# Changes to a nanobody against an alpha-L-fucosidase C-terminal domain-containing protein

The target was an alpha-L-fucosidase C-terminal domain-containing protein from the PVC group: MGGRPIRSLVNENLAPYCQEDIRFTVKEGNLYAFVLARPTKDIVIKTLATGGLYEDEIARVSMLGSDERIEWNRSAAGLAIKLPQTLPGQRVVGFEIPAQ

The starting nanobody, numbered sequentially rather than by an antibody scheme, was: QVQLVESGGGSVQAGGSLRLSCAASGNTDNILAMGWFRQGPGKEREGVASILVINGRTYYTDSVKGRFTISQDNAKNTIYLQMNSLKPEDTAMYFCAGFDKEPSLEQYDGDSLYWGRGTQVTVSS

Here is the predicted structure of the unmutated complex.
Amino acid sequence: MGGRPIRSLVNENLAPYCQEDIRFTVKEGNLYAFVLARPTKDIVIKTLATGGLYEDEIARVSMLGSDERIEWNRSAAGLAIKLPQTLPGQRVVGFEIPAQ
Amino acid sequence: QVQLVESGGGSVQAGGSLRLSCAASGNTDNILAMGWFRQGPGKEREGVASILVINGRTYYTDSVKGRFTISQDNAKNTIYLQMNSLKPEDTAMYFCAGFDKEPSLEQYDGDSLYWGRGTQVTVSS
């Protein structure tokens, strides 16, 4: 559980999500990643690193509910997304990663 | 909630073959990819091969292409790694991993992966 509020050590009713808490869905072949806490810094999705289990090429990343162009870079450390200038919604931020 | 159990490791002479298995149990409906990593003596863990649910594609690190084949048993939650033409540099602990779209809080480590315990492969010259 790292150095963020440790969900299993504090109390599950009091252990909020962090921006490192990512959930995924697949719809019509596209991967969607949901950041479960409103990000305050650049987002790193470790599971989407090069050399990991998800080796498909990533050509586009867009933010759900926004036309803002998303700056991103993929490395062995993960898929890094520069903190968007304007975040839609209150807590959860979603990204669409189209199939190639 | 997902458990991964590897088997099939062992010792073999260079040029030989081994077949690793990884059986997934528990809430396996959420797995988006499975694959194999390895960690050799004094080395960092590296990806070896993976198979993606999203599109059925397989991927291999360059050093094993043409020698290793990842596959899946459609009737079981099991993946395999067929390792042919083994070399001493393939000696490593081999780990199965699974990419889970909704990891449990008890097993969550921040990268949405579940790991097996590993199985040793030793290739002698």

All structures and binding effects described here were computed, and would need experiments to confirm them.

## p.Ala33Leu

The first mutant enlarged binder Ala33, a CDR1 residue that rested against target Leu53, to leucine. Predicted affinity fell far below that of the starting design, and the mutant was set aside. No reliable binding mode emerged. The bulkier side chain may have been hard to accommodate with the rest of the nanobody as it then stood.

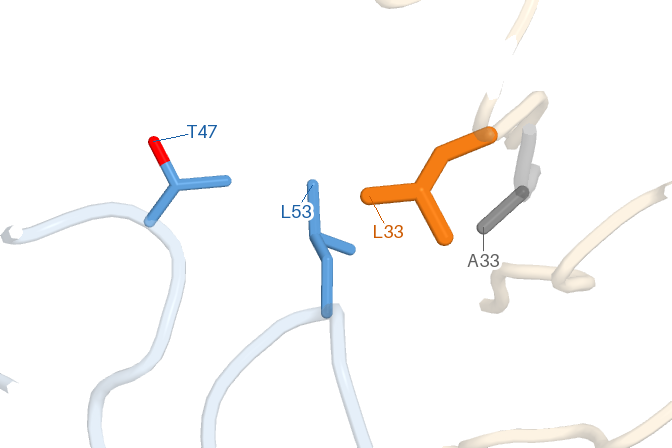
The p.Ala33Leu change beside target Thr47 and Leu53, with the old side chain in gray, the new one in orange and target residues in blue. Only one of the repeated predictions is pictured each time, with dashes for its possible hydrogen bonds; some don't hold up in repeat predictions, and the text doesn't count them.

## p.Ala33Leu and p.Asp100Pro

This mutant combined p.Ala33Leu, next to target Leu53, with p.Asp100Pro in CDR3, where the aspartate had made no lasting contact with the target. It was a better predicted binder than the start and became the best design so far.

Leu33 now lay against target Leu53 and Tyr54, while Pro100 only grazed target Phe24. The nanobody also shifted: its Leu52 moved from target Tyr54 and Asp56 to Val26, its Tyr108 reached target Arg4, and its Ala97 eased away from target Leu53. Proline may have restrained CDR3 in an arrangement that left room for the leucine, although it was never tried alone.

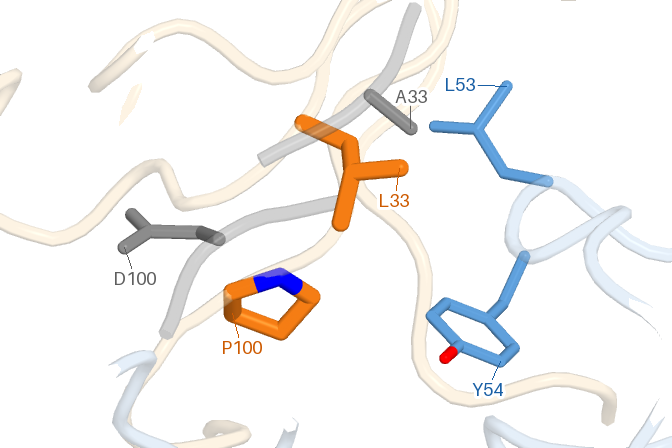
The p.Ala33Leu and p.Asp100Pro changes with target Leu53 and Tyr54.

## p.Gly35Asp

Binder Gly35, in glancing contact with target Leu53, was changed to aspartate. The result was a large predicted loss, and glycine stayed. The nanobody could not be placed with confidence, plausibly because a carboxylate beside that leucine would be both crowded and cut off from water.

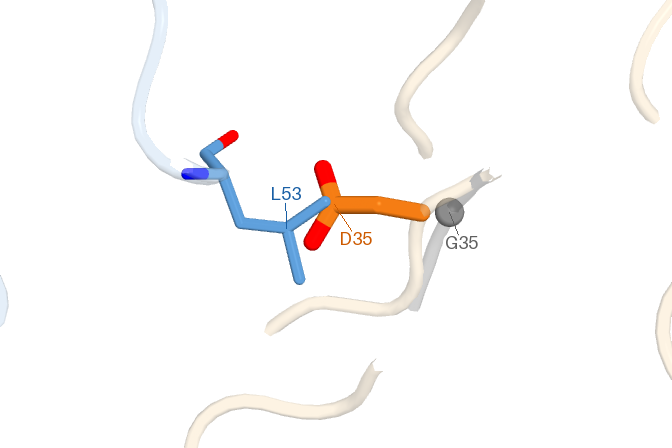
The p.Gly35Asp change near target Leu53, overlaid on the earlier design's pose.

## p.Asp109Ala

In the binder's CDR3, alanine replaced Asp109, which had no persistent partner on the target. This was computed to be strongly unfavorable and was dropped. No well-defined complex formed, and the contacts did not explain why. The aspartate may have helped maintain the shape of its own loop.

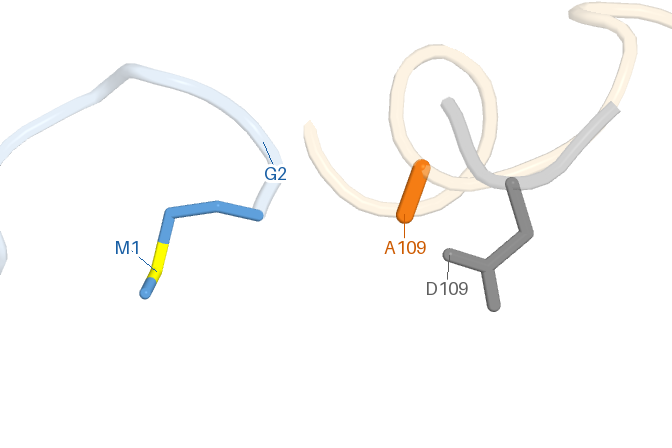
The p.Asp109Ala change with target Met1 and Gly2.

## p.Arg57Leu and p.Leu105Val

Binder Arg57 in CDR2, salt-bridged to target Asp56, became leucine, while binder Leu105 in CDR3, lying against target Arg4, became valine. The mutant was a much poorer predicted binder than the best design so far, and neither change was kept. Its position on the target was uncertain. Leucine could not preserve the charge pair, and valine had a shorter reach, so either change or both could have been responsible.

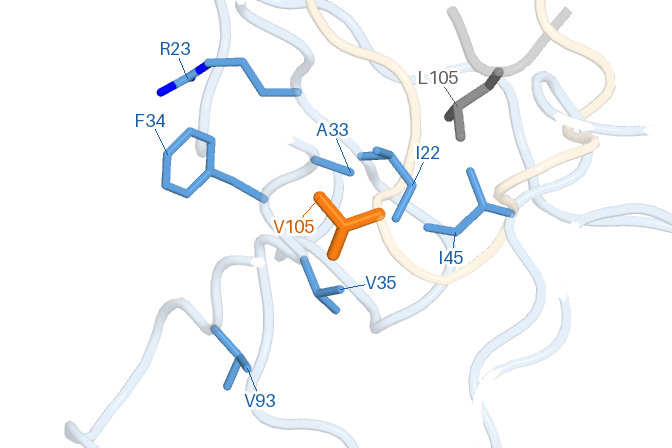
The p.Leu105Val change overlaid on the earlier design's pose, with target residues including Ile22, Arg23, Phe34 and Ile45.

## p.Ala97Tyr and p.Gly98Asn

At the base of the binder's CDR3, Ala97 and Gly98 each brushed target Leu53, and they were changed together to tyrosine and asparagine. Predicted affinity fell steeply, so both small residues remained. There was no convincing complex to inspect, but the added bulk probably crowded the space around Leu53 or distorted the base of the loop. The effects of the two changes could not be separated.

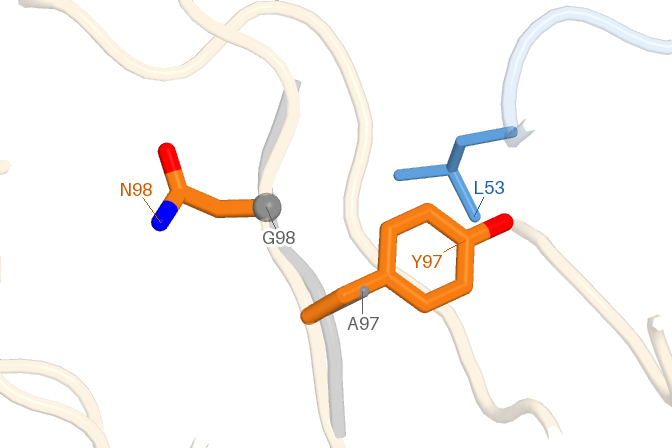
The p.Ala97Tyr and p.Gly98Asn changes near target Leu53, superimposed on the earlier design's pose.

## p.Pro103Ile

Further along CDR3, isoleucine replaced binder Pro103, which had only light contact with target Ile22 and Phe24. This brought a predicted gain, making the mutant the best design so far.

Ile103 formed a main-chain hydrogen bond with the backbone of target Ile22 and nestled against target Ile22, Phe24 and Thr47. The backbone of binder Leu105 also hydrogen-bonded to target Asp21, and binder Leu113 reached target Thr47, while binder Tyr108 left target Arg4. Proline lacks an amide hydrogen, so replacing it probably let this stretch of CDR3 pair more fully with the target strand.

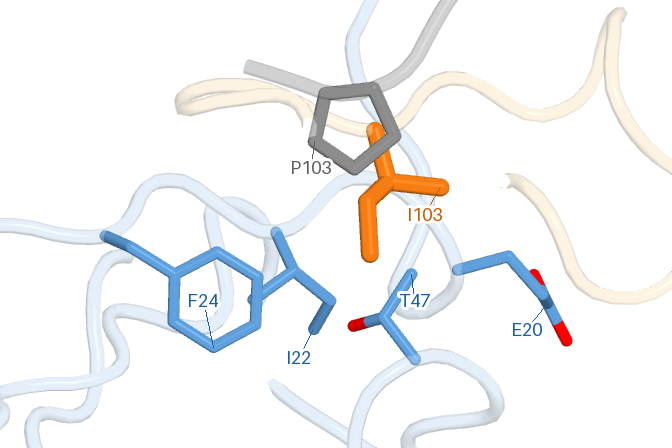
The p.Pro103Ile change with target Glu20, Ile22, Phe24 and Thr47.

## p.Leu113Tyr

Near the end of CDR3, binder Leu113 sat against target Thr47 and Leu53 and was changed to tyrosine. Predicted affinity rose sharply, and the change was carried forward.

Tyr113 lay across target Thr47, Gly52 and Leu53 and hydrogen-bonded to the backbone of Thr47 and Leu53. Binder Ser50 regained a hydrogen bond to the backbone of target Leu53, and binder Ala97 closed against that leucine as binder Leu33 lost touch with it. Binder Ile54 also met target Val26. Tyrosine seemed to suit this target loop because its ring covered nonpolar surface while its hydroxyl could satisfy exposed main-chain groups, which a leucine side chain could not do.

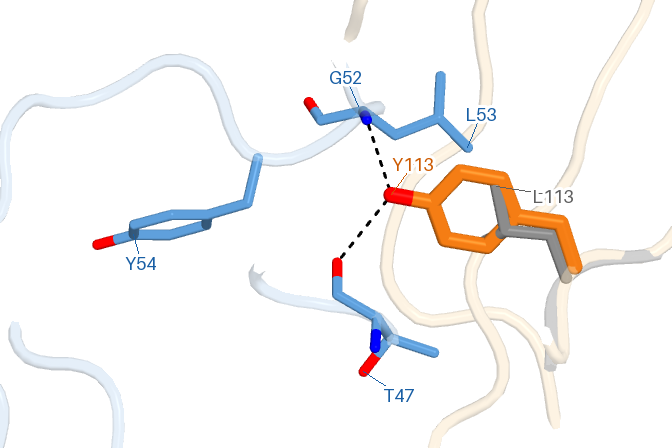
The p.Leu113Tyr change with target Thr47, Gly52, Leu53 and Tyr54.

## p.Tyr113Ile

The next mutant exchanged binder Tyr113, with its packing and hydrogen bonds at target Thr47 and Leu53, for isoleucine. A large predicted loss followed, and tyrosine was retained. No dependable binding mode was found. As with the original leucine, an aliphatic side chain apparently could not match the reach and polar tip of tyrosine.

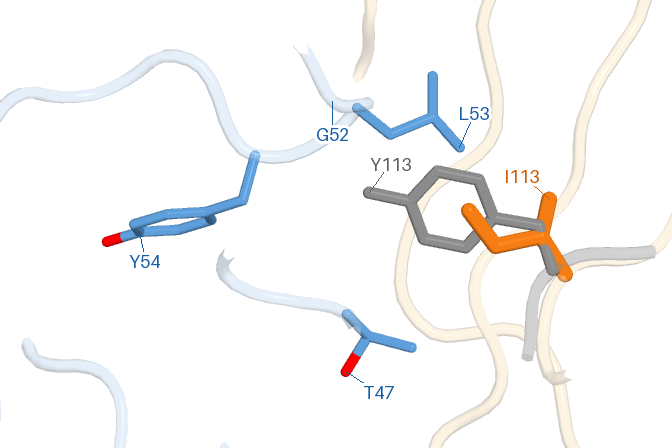
The p.Tyr113Ile change beside target Thr47, Gly52, Leu53 and Tyr54.

## p.Ile103Val

Binder Ile103, backbone-paired with target Ile22 and also touching Phe24 and Thr47, was shortened to valine. Predicted affinity was essentially unchanged, and the best design so far kept isoleucine.

Val103 preserved the hydrogen bond and the Thr47 contact but gave up packing against Ile22 and Phe24, while binder Leu105 picked up target Glu20. This suggested that the earlier gain over proline owed more to the backbone than to the extra side-chain packing.

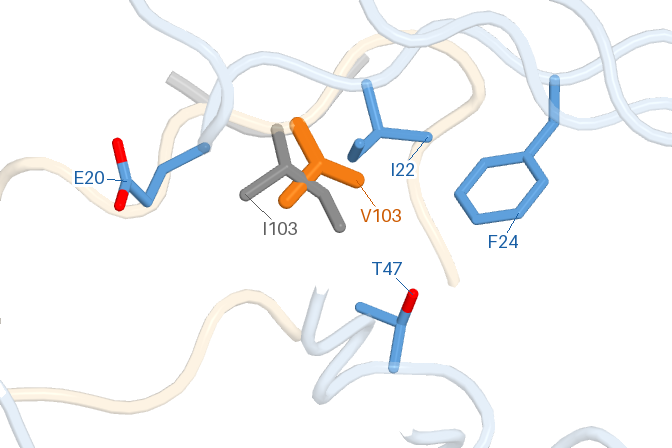
The p.Ile103Val change beside target Glu20, Ile22, Phe24 and Thr47.

## p.Phe99Leu and p.Ser112Trp

Binder Phe99 sat among target Phe24, Thr47, Leu48, Leu53 and Tyr54, whereas binder Ser112 merely skimmed target Thr47. They became leucine and tryptophan, respectively. The pair was computed to be highly unfavorable and was not adopted.

Leu99 no longer reached Leu48 or Tyr54, and Trp112 spread over target Ile45, Lys46 and Thr47. Binder Tyr113 lost its hydrogen bond to target Thr47 and its contact with Gly52. Binder Glu102 found target Tyr17 and Leu36, and binder Leu33 replaced Ala97 against target Leu53. The new contacts apparently could not offset an underfilled hydrophobic pocket and a disturbed Tyr113, though neither change was tested separately.

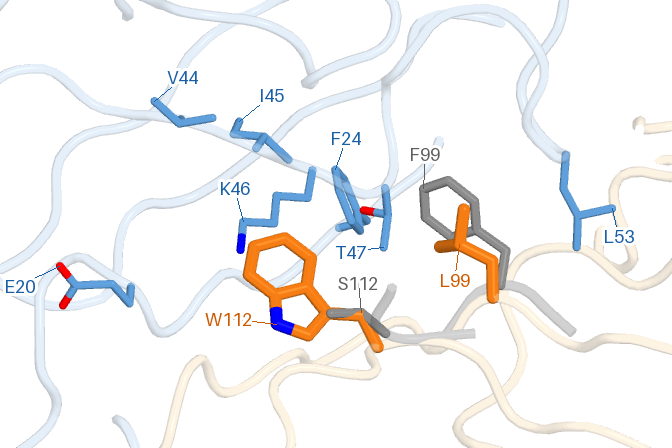
The p.Phe99Leu and p.Ser112Trp changes with target residues including Phe24, Ile45, Lys46, Thr47 and Leu53.

## p.Ser112Gly

Here binder Ser112, at the fringe of target Thr47, became glycine. The change was computed to be about neutral, and serine stayed. Glycine kept the same faint contact, although binder Ile54 slipped off target Val26. The serine side chain therefore seemed to contribute little.

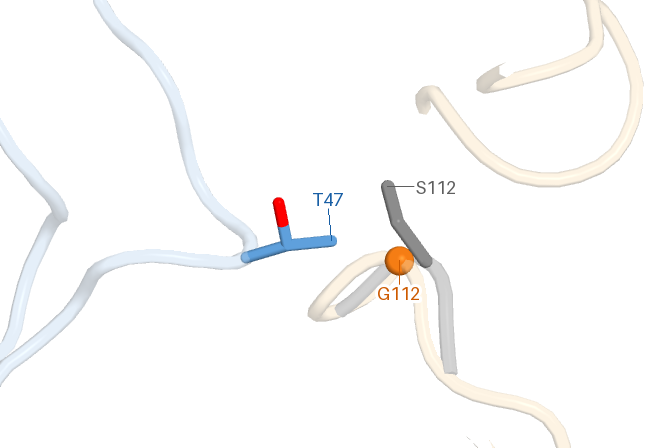
The p.Ser112Gly change next to target Thr47.

## p.Phe99Tyr

This change added a hydroxyl to binder Phe99, the ring surrounded by target Phe24, Thr47, Leu48, Leu53 and Tyr54. The mutant was a far poorer predicted binder and was discarded. It had no clearly defined position on the target. The largely nonpolar pocket probably offered the hydroxyl neither room nor a hydrogen-bonding partner.

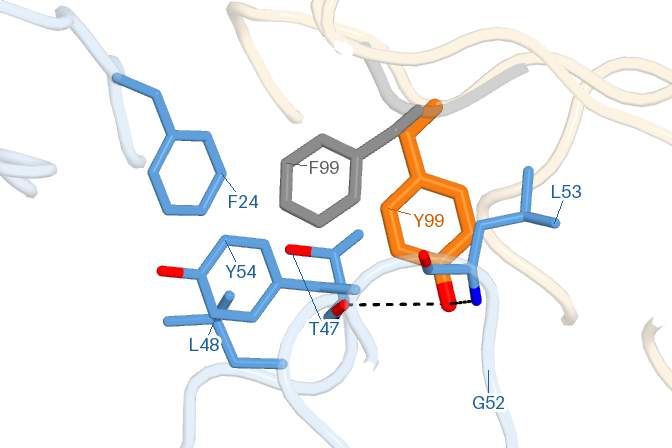
The p.Phe99Tyr change among target Phe24, Thr47, Leu48, Gly52, Leu53 and Tyr54.

## p.Pro100Ala

Alanine took the place of binder Pro100, which had only marginal contact with target Phe24 and Thr47. Predicted affinity fell a long way, and proline was kept. Ala100 still grazed Phe24, so direct contacts hardly accounted for the loss. Together with the earlier replacement of aspartate, this pointed to a conformational role, with the proline ring perhaps holding its neighbors Phe99 and Lys101 in position.

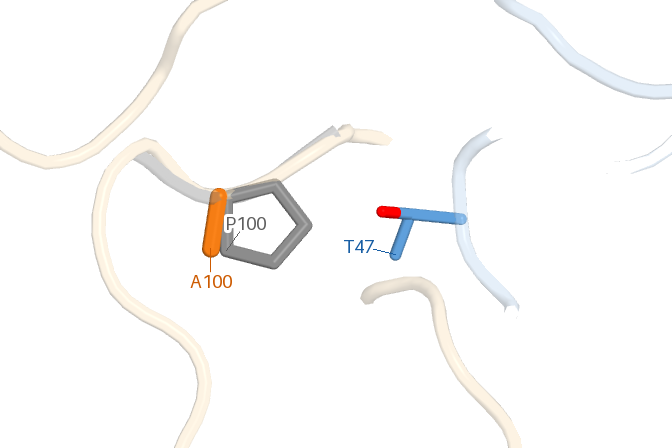
The p.Pro100Ala change near target Thr47.

## p.Pro100Trp and p.Lys101Met

Binder Pro100, lightly touching target Phe24 and Thr47, became tryptophan, and binder Lys101, backbone-paired with target Phe24, became methionine. Together they gave a large predicted loss and were rejected. The complex could not be modelled reliably. Methionine could in principle make the same backbone bond, which made replacing the proline the likelier cause, but a contribution from position 101 could not be excluded.

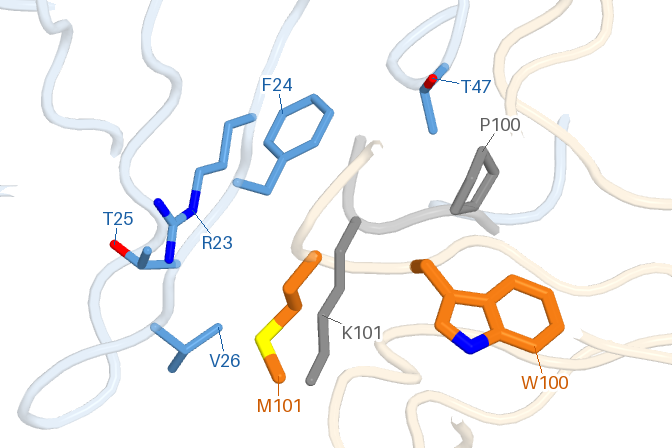
The p.Pro100Trp and p.Lys101Met changes with target Arg23, Phe24, Thr25, Val26 and Thr47.

## p.Arg57His and p.Tyr113Met

Histidine replaced binder Arg57, the salt-bridge partner of target Asp56, and methionine replaced binder Tyr113, which lay on target Thr47, Gly52 and Leu53. This mutant was a much poorer predicted binder than the best design so far and was not kept. No trustworthy binding mode remained. Histidine is shorter than arginine and mostly uncharged, and methionine lacks both ring and hydroxyl, so either change may have removed an anchor.

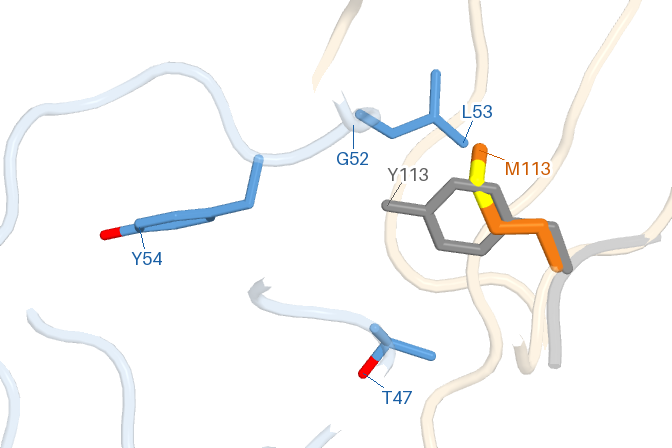
The p.Tyr113Met change overlaid on the earlier design's pose, with target Thr47, Gly52, Leu53 and Tyr54.

## The final design: p.Ala33Leu, p.Asp100Pro, p.Pro103Ile and p.Leu113Tyr

The best design overall carried these four changes. It was a far better predicted binder than the starting nanobody, with a confidently modelled interface.

Its sequence was: QVQLVESGGGSVQAGGSLRLSCAASGNTDNILLMGWFRQGPGKEREGVASILVINGRTYYTDSVKGRFTISQDNAKNTIYLQMNSLKPEDTAMYFCAGFPKEISLEQYDGDSYYWGRGTQVTVSS

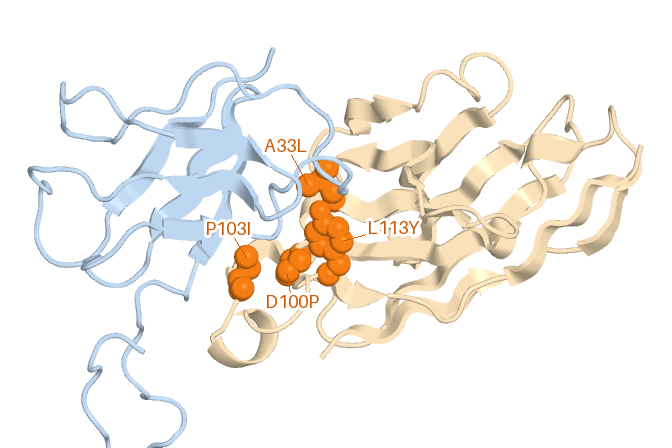
The whole final complex, with the target in pale blue, the binder in pale orange and the side chains that differ from the start as orange spheres.

The predictions favored a binder that surrounded target Leu53 and ran its CDR3 along the target strand from Ile22 to Phe24. On the binder, that meant phenylalanine at 99 to fill the nonpolar pocket and tyrosine at 113 to cover the target loop and hydrogen-bond to its backbone. Strand pairing came from the main chain at 101 and 103, with isoleucine or valine serving about equally at 103. Proline was preferred at 100, and leucine at 33 was favorable only in its company. Binder Phe37 and Ser50 also engaged target Leu53, while binder Arg57 and Glu102 formed salt bridges with target Asp56 and Arg23, though none of these was tested alone.

The predictions argued against a hydroxyl at binder position 99, an aliphatic side chain at 113, proline at 103 and aspartate at 35. Combined changes also cast doubt on bulk at 97, 98 or 112 and on replacing Arg57. They favored leaving Pro100 and Asp109 in place, since both mattered despite having little or no contact with the target, probably by shaping CDR3.